# Side-chain replacements in a minibinder against a DUF2958 domain-containing protein

The target is a DUF2958 domain-containing protein.

Target sequence: MQLLTKELVKRFAKIGRQETVIDPIVVAKFFNPTGAGTWYATEYDPETKIFFGFVSIFGDENDEWGSFSLEELESYRGNFGLGIERDLYFGEKHIHEVAPQSRFK

Starting binder sequence: SNAGLKPATPEEAKVFIEQIRIKLKRLRELAAKKELSGADKMQVNTSIRAVRRLMRRLNLGAPDDPEVKAILAEAKEVLKLHQ

Predicted starting complex, target first:
């Protein structure tokens, strides 16, 4: 599926940087439908194609704020050859609502 | 982007040092595995970027703190395992 749309790029640009925001808005949620991994993207740089957000690959103490690229998400293949998907029903939510462990950013 | 990163506050520095320790433990474990899964590889890449970001914020906020100097030195050595 297409992970990033023109509408999402515009939305990321409108929200801009959220580095000083305690409870930032998650603009897009990506996930692995066949295994571990959820990516809550709060920022996107269209020049570098790098997201910033909260990354929960194994749902453990290594869940963390960090950067991840559009290319990394698009190239991943899990079980049955399935890739990373975008949650089409997510909308926009604040990170503490969906990942309370992120509070230690 | 990394441009314009804020210096860590004293309270943040305590948290960041602990977060780096947790990540370095996993990075050592992953460096010792003979084969990495796709999820393992994503964890390595994400953790390296997070460690580098936290190191930058610590160095900006508390460069002379002995604990900061120690964790930055340890982090540099562990990151070499993944080069």
């Amino acid at each position: 599926m297409q992970l990033l749309t023109k509408e999402l790029v515009k939305r990321f640009a409108k929200i801009g940087r959220q580095e000083t925001v305690i409870d930032p808005i998650v603009v897009a949620k990506f996930f692995n439908p066949t295994g571990a991994g959820t990516w809550y993207a709060t920022e996107y740089d269209p020049e570098t194609k790098i997201f910033f957000g909260f990354v929960s690959i194994f749902g453990d103490e290594n869940d963390e704020w960090g950067s991840f690229s559009l290319e990394e998400l698009e190239s991943y293949r899990g079980n049955f050859g399935l890739g990373i998907e975008r949650d089409l029903y997510f909308g926009e939510k604040h990170i503490h609502e969906v990942a309370p462990q992120s509070r230690f950013k | 982007s990394n441009a314009g990163l804020k210096p860590a506050t004293p309270e943040e520095a305590k948290v960041f040092i602990e977060q780096i320790r947790i990540k370095l433990k996993r990075l050592r474990e992953l460096a010792a595995k003979k084969e990495l899964s796709g999820a393992d590889k994503m964890q390595v890449n994400t953790s390296i970027r997070a460690v580098r970001r936290l190191m930058r914020r610590l160095n900006l906020g508390a460069p002379d703190d002995p604990e900061v100097k120690a964790i930055l030195a340890e982090a540099k050595e562990v990151l070499k395992l993944h080069q």

Every structure and every effect on binding described here is a computational prediction, not a measurement.

## Round 1: R26H

R26, on the binder's first helix, forms a salt bridge with target D60 and rests against target N62. What is the predicted consequence of R26H for binding?

Result: Reduced binding, so the starting design remains the parent, the design on which the next round builds. H26 touches target F58 and hydrogen-bonds to target N62, but the salt bridge disappears, as does binder S47's hydrogen bond to target E64. A mostly neutral histidine probably suits this acidic stretch less well than a positive side chain.

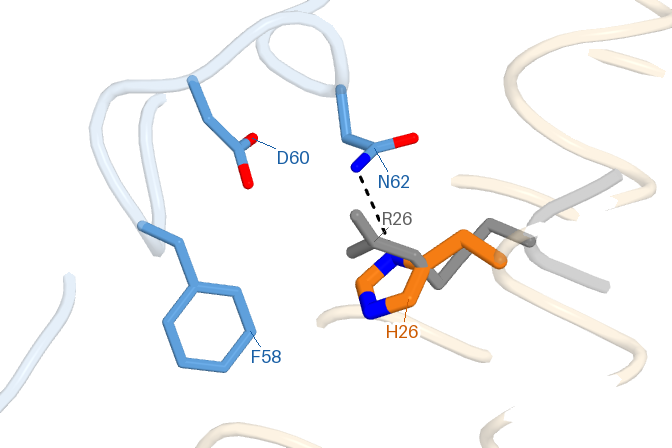
R26H, with the old side chain in gray, the new one in orange, and target F58, D60 and N62 in blue. Each close-up shows one of several predicted models, with close polar atoms joined by dashes; the text counts only contacts that most of the models share.

## Round 2: V15I/A39M

In the binder, V15 on the first helix grazes target F104, and A39 on the second lies against target F58. Does V15I/A39M sacrifice predicted binding strength?

Result: No, predicted strength improves, and this becomes the parent. I15 makes no lasting contact, while M39 reaches target W39, I57, F58 and Y76. A flexible, nonpolar methionine plausibly fills this aromatic patch better than alanine, though the two replacements are not tested separately.

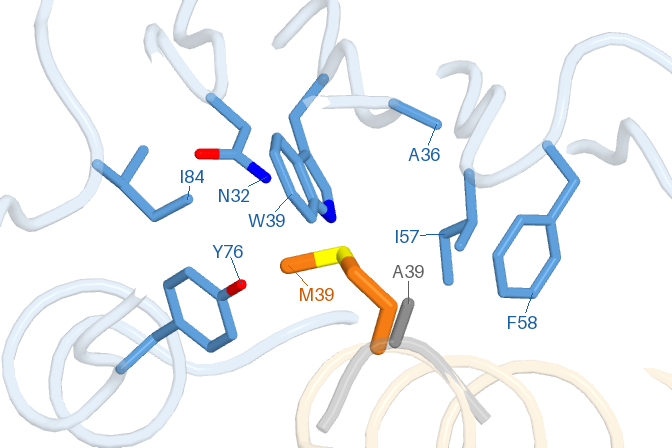
A39M with target N32, A36, W39, I57, F58, Y76 and I84.

## Round 3: R57K

Binder R57, on the second helix, has no stable contact with the target. Should we expect R57K to leave binding intact, or change it?

Result: Expect a change for the better, and K57 is carried forward. It forms a salt bridge with target E19, which binder K6 now also contacts. Since the charge is unchanged, lysine's shape and reach may explain the gain.

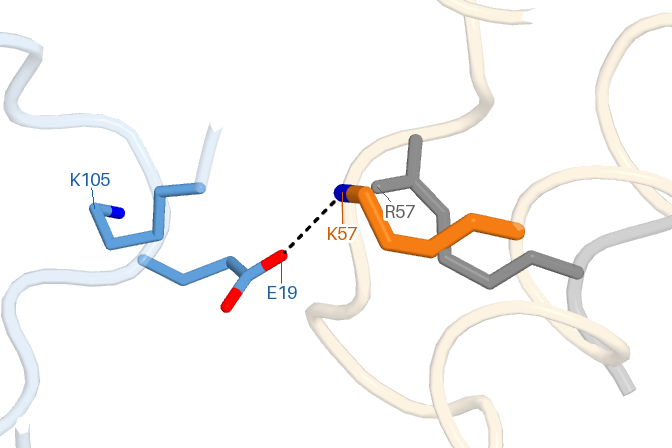
R57K with target E19 and K105.

## Round 4: G4K

G4, in a binder loop, brushes target R17 and E19. Would G4K help or hurt the modelled interaction?

Result: Neither, really, and the parent stays. K4 makes a backbone hydrogen bond to target R17, which seems to be worth little in a loop so near the chain's end.

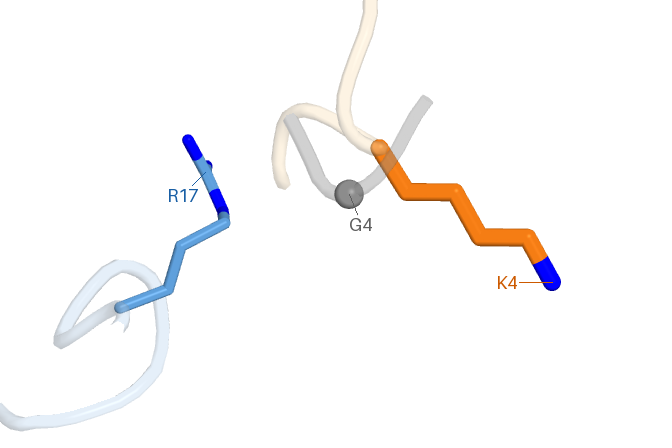
G4K with target R17.

## Round 5: N45H

Binder N45, on the second helix, hydrogen-bonds to target E72. Does N45H help or hurt predicted binding?

Result: Neither, so N45 is retained. H45 hardly reaches target E72, but binder Q43, T46 and S47 gain contacts with target E64, perhaps offsetting the lost bond.

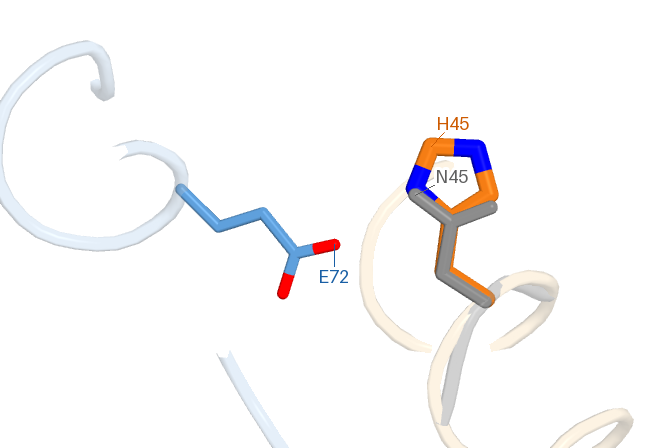
N45H with target E72.

## Round 6: K6R

The binder's loop residue K6 lies against target E19 and makes a backbone hydrogen bond to it. Is K6R a predicted upgrade?

Result: No, more of a sidegrade, and K6 stays. R6 keeps both contacts, as one might expect when the charge is conserved and the bond involves backbone.

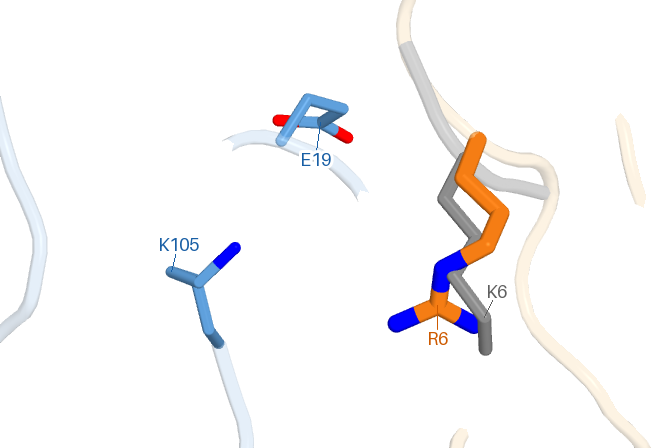
K6R with target E19 and K105.

## Round 7: E12F/L54F

Binder E12, on the first helix, skims target F104, and binder L54, on the second, skims target E64. What does E12F/L54F do to computed binding?

Result: Binding is essentially unaltered in the prediction, and neither replacement is kept. F54 settles against target E64, while F12 finds no steady partner. The binder shifts, gaining a salt bridge from its R53 to target E64 but losing K6's hold on target E19, so gains and losses may cancel.

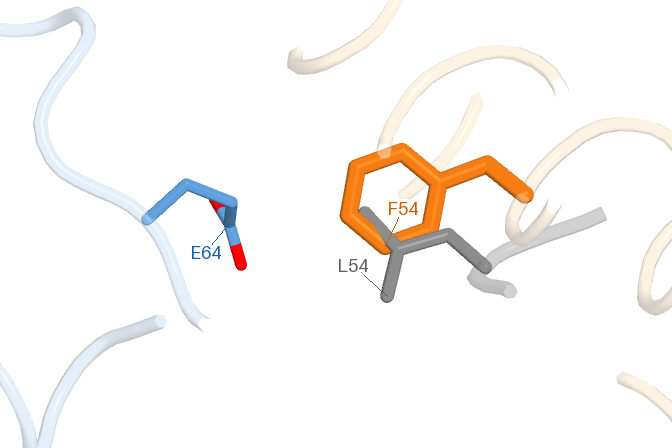
L54F with target E64.

## Round 8: R26E/G38L

Binder R26 still pairs with target D60 and touches target N62, while G38, on the binder's second helix, just reaches target Y76. Does R26E/G38L sacrifice predicted strength?

Result: Yes, by a large margin, and the parent stands. The binder cannot be placed reliably, so there are no new contacts to read. Glutamate may be repelled by target D60 and its acidic neighbours, leucine may crowd the space near target Y76, or both.

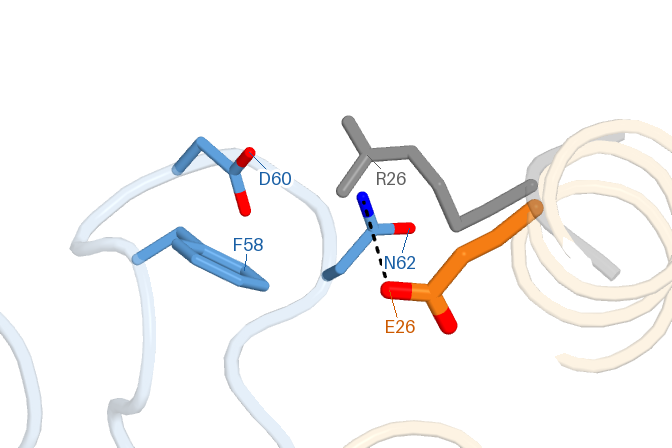
R26E with target F58, D60 and N62.

## Round 9: I22K

Binder I22, on the first helix, leans on target E61. Should we expect I22K to change binding or leave it intact?

Result: Expect it to stay intact, and the parent keeps I22. K22 preserves the packing and adds a hydrogen bond to the backbone of target E61. Neighbouring binder K23 loses contacts with target N62 and E64, which may cancel the benefit.

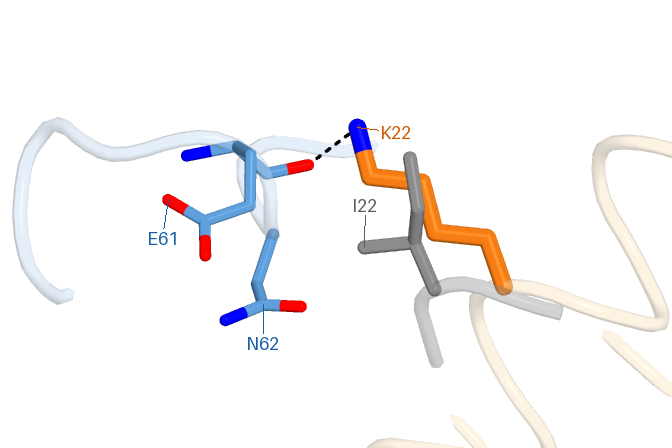
I22K with target E61 and N62.

## Round 10: I22L/R49K

Binder I22 touches target E61. On the second helix, binder R49 lies against target S67, hydrogen-bonds to its backbone and forms a salt bridge with target E72. Would I22L/R49K help or hurt the predicted interaction?

Result: Neither, really, and the pair is set aside. L22 still touches target E61, whereas K49 loses both polar contacts and only grazes target S67. Either arginine's contacts are dispensable, or new ones from binder T46 and S47 to target E64 compensate.

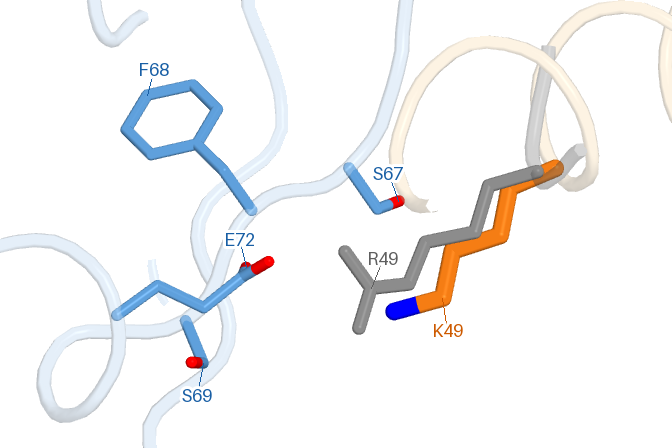
R49K with target S67, F68, S69 and E72.

## Round 11: A50S

Binder A50, on the second helix, makes only glancing contact with target W65. Does A50S help or hurt computed binding?

Result: It helps, and S50 joins the parent. Serine sits against target E64 and hydrogen-bonds both to it and to the backbone of target W65. Binder Q43 and T46 also gain contacts with target E64. A small hydroxyl probably suits the exposed polar groups of this strand.

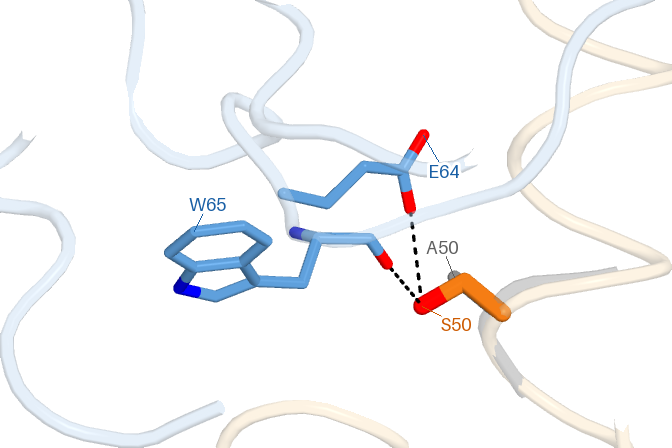
A50S with target E64 and W65.

## Round 12: I15V/S50A

Binder I15 now rests on target F104, and binder S50 bonds to target E64 and W65. Is I15V/S50A, which restores two starting residues, a predicted upgrade?

Result: No, more of a sidegrade, so I15 and S50 remain. A50 gives up serine's hydrogen bonds, while V15 touches target R103 and F104, and binder E11 also reaches F104. That extra packing may mask the loss, or serine's advantage may depend on its surroundings.

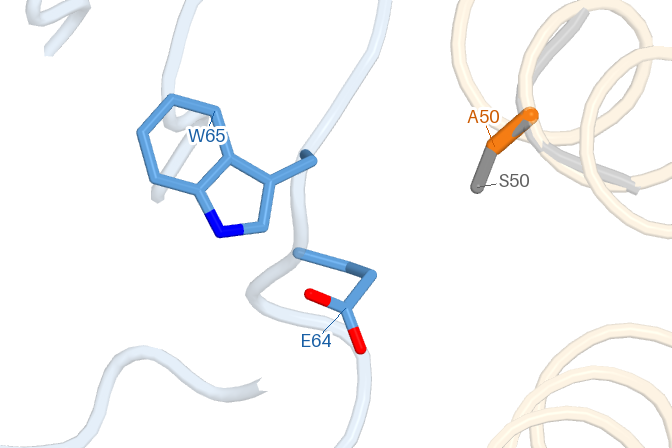
S50A with target E64 and W65.

## Round 13: D40E/R49S

On the binder's second helix, D40 scarcely meets target F58, and R49 holds target S67 and E72. What is the predicted consequence of D40E/R49S?

Result: Enhanced binding in the model, and both replacements enter the parent. The longer E40 lies against target F58. S49 gives up the salt bridge to target E72 but keeps the bond to the backbone of target S67, which binder T46 now bonds to as well. Binder M42 and N45 gain packing against target E72, while binder R26 loses its salt bridge to target D60. A smaller residue at 49 may let the helix seat more closely, but neither replacement can take sole credit.

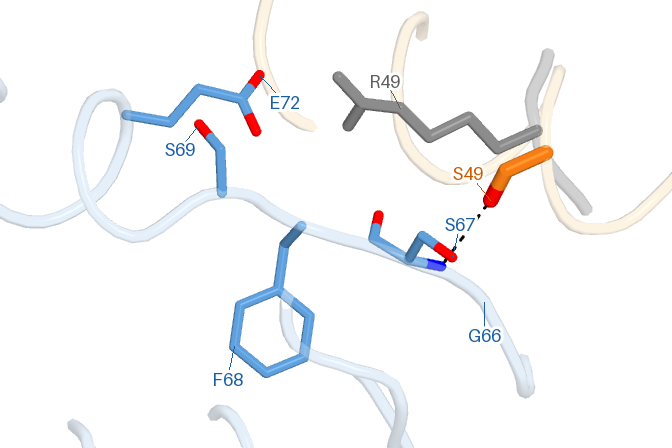
R49S with target G66, S67, F68, S69 and E72.

## Round 14: M42L

Binder M42, on the second helix, nestles among target W39, E72, L73 and Y76. Does M42L sacrifice predicted strength?

Result: No, predicted strength is preserved, though M42 stays. Leucine misses target L73 but keeps the other partners, suggesting that either nonpolar side chain covers the patch adequately.

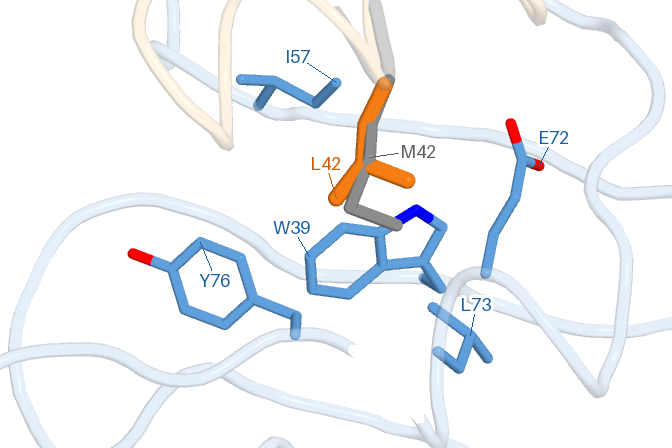
M42L with target W39, I57, E72, L73 and Y76.

## Round 15: S1D/E11A

S1, at the binder's tip, brushes target R17, and E11, on its first helix, has no persistent contact. Should we expect S1D/E11A to alter binding?

Result: Expect binding to stay intact, and the parent is unchanged. Neither new residue engages the target steadily, which probably explains why their charges matter little.

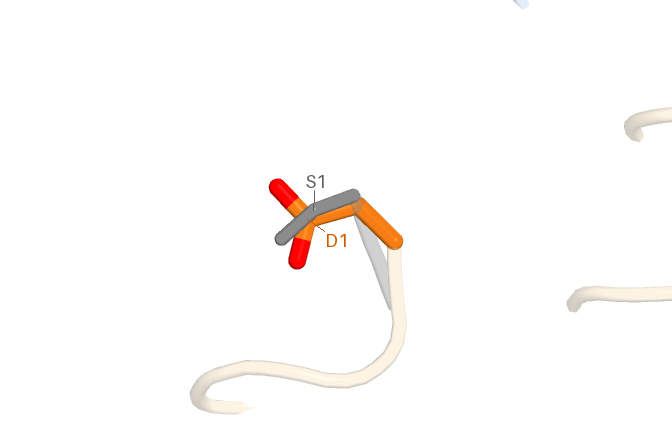
S1D, with no target residue close enough to be drawn.

## Round 16: I22R

Binder I22 still sits against target E61. Would I22R help or hurt the computed interaction?

Result: Neither, really, so I22 stays. Like lysine, arginine keeps the packing and hydrogen-bonds to the backbone of target E61. It forms no salt bridge, so the added charge seems to go unused.

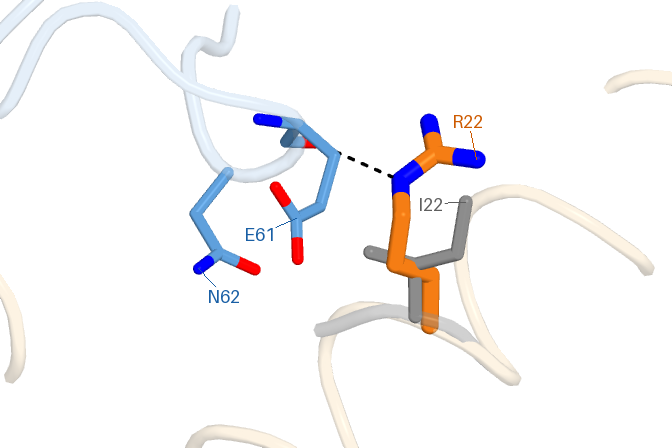
I22R with target E61 and N62.

## Round 17: I22M

I22M swaps the binder's branched isoleucine, beside target E61, for an unbranched side chain. Does it help or hurt predicted binding?

Result: Neither, and the parent holds. M22 touches target E61 just as the other variants do, so this contact appears to need only a stretch of hydrocarbon.

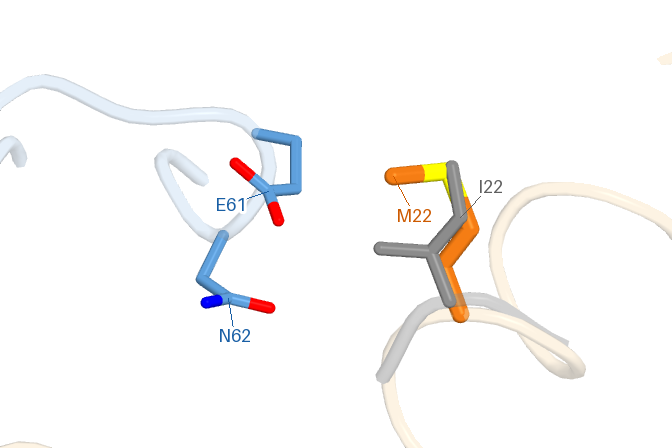
I22M with target E61 and N62.

## Round 18: R26K/M39A

Binder R26 now touches only target N62, while binder M39 contacts target N32, W39, I57, F58 and Y76. Is R26K/M39A a predicted upgrade?

Result: No, more of a sidegrade, and it is not carried forward. K26 keeps the positive charge and the contact with target N62, but A39 reaches only target F58. Binder Q43 and S47 gain hydrogen bonds to target E64, yet the contacts do not clearly explain why losing so much packing costs so little.

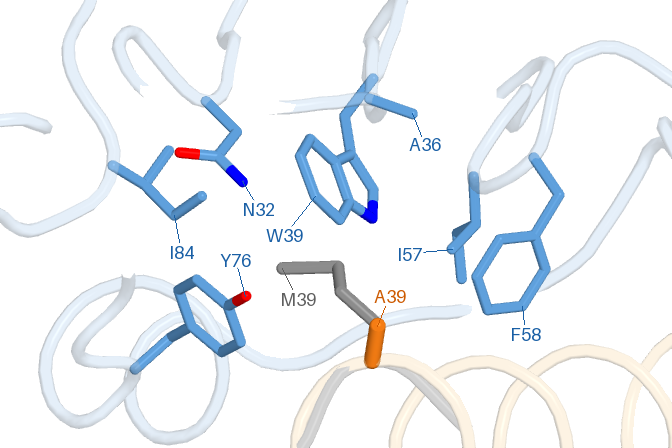
M39A with target N32, A36, W39, I57, F58, Y76 and I84.

## Round 19: Q19M

Binder Q19, on the first helix, lightly touches target F104. What does Q19M do to predicted binding?

Result: It leaves it about the same, and Q19 stays. M19 also only skims target F104, apparently too distant to profit from being nonpolar.

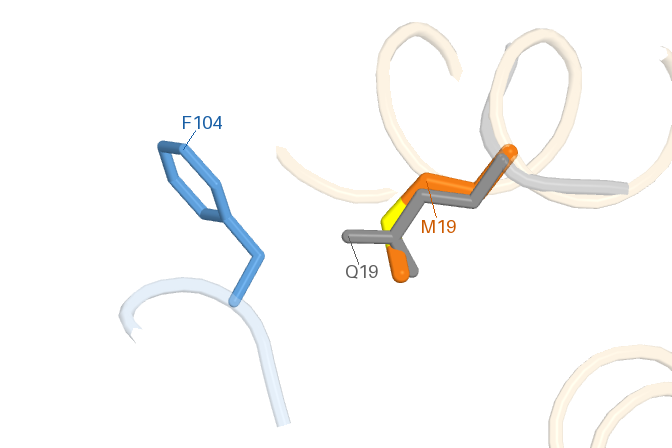
Q19M with target F104.

## The best design and what this target wants

The best design is the parent from round 13. It carries V15I/A39M/D40E/R49S/A50S/R57K, has a confidently modelled interface, and is predicted to bind far better than the start.

Final binder sequence: SNAGLKPATPEEAKIFIEQIRIKLKRLRELAAKKELSGMEKMQVNTSISSVRRLMRKLNLGAPDDPEVKAILAEAKEVLKLHQ

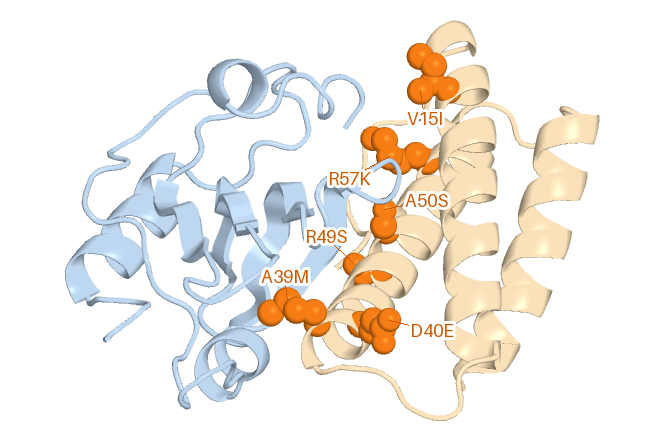
The whole final complex, with the target in pale blue, the binder in pale orange and the side chains that differ from the start as orange spheres.

The binder's second helix carries most of the interface. At one end, the predictions favor covering target W39, I57, F58 and Y76, with methionine or leucine at binder position 42 and with M39, E40 and Q43 alongside. M39 packs widely, though alanine does about as well when paired with R26K.

In the middle of that helix, they favor small hydroxyl-bearing side chains: binder T46, S47, S49 and S50 hydrogen-bond along the target strand from E64 to S67. S50 helps on its own, although its removal is tolerated alongside I15V, and S49 is tested only with E40. At the far end, lysine is favored over arginine at binder position 57, opposite target E19.

On the first helix, the predictions favor a positive residue at binder position 26, near the target's acidic stretch, even without a salt bridge. Histidine there is best avoided, and R26E/G38L above all. Binder position 22 accepts isoleucine, leucine, methionine, lysine or arginine, and the replacements tried near the binder's N-terminus offer no clear predicted gain.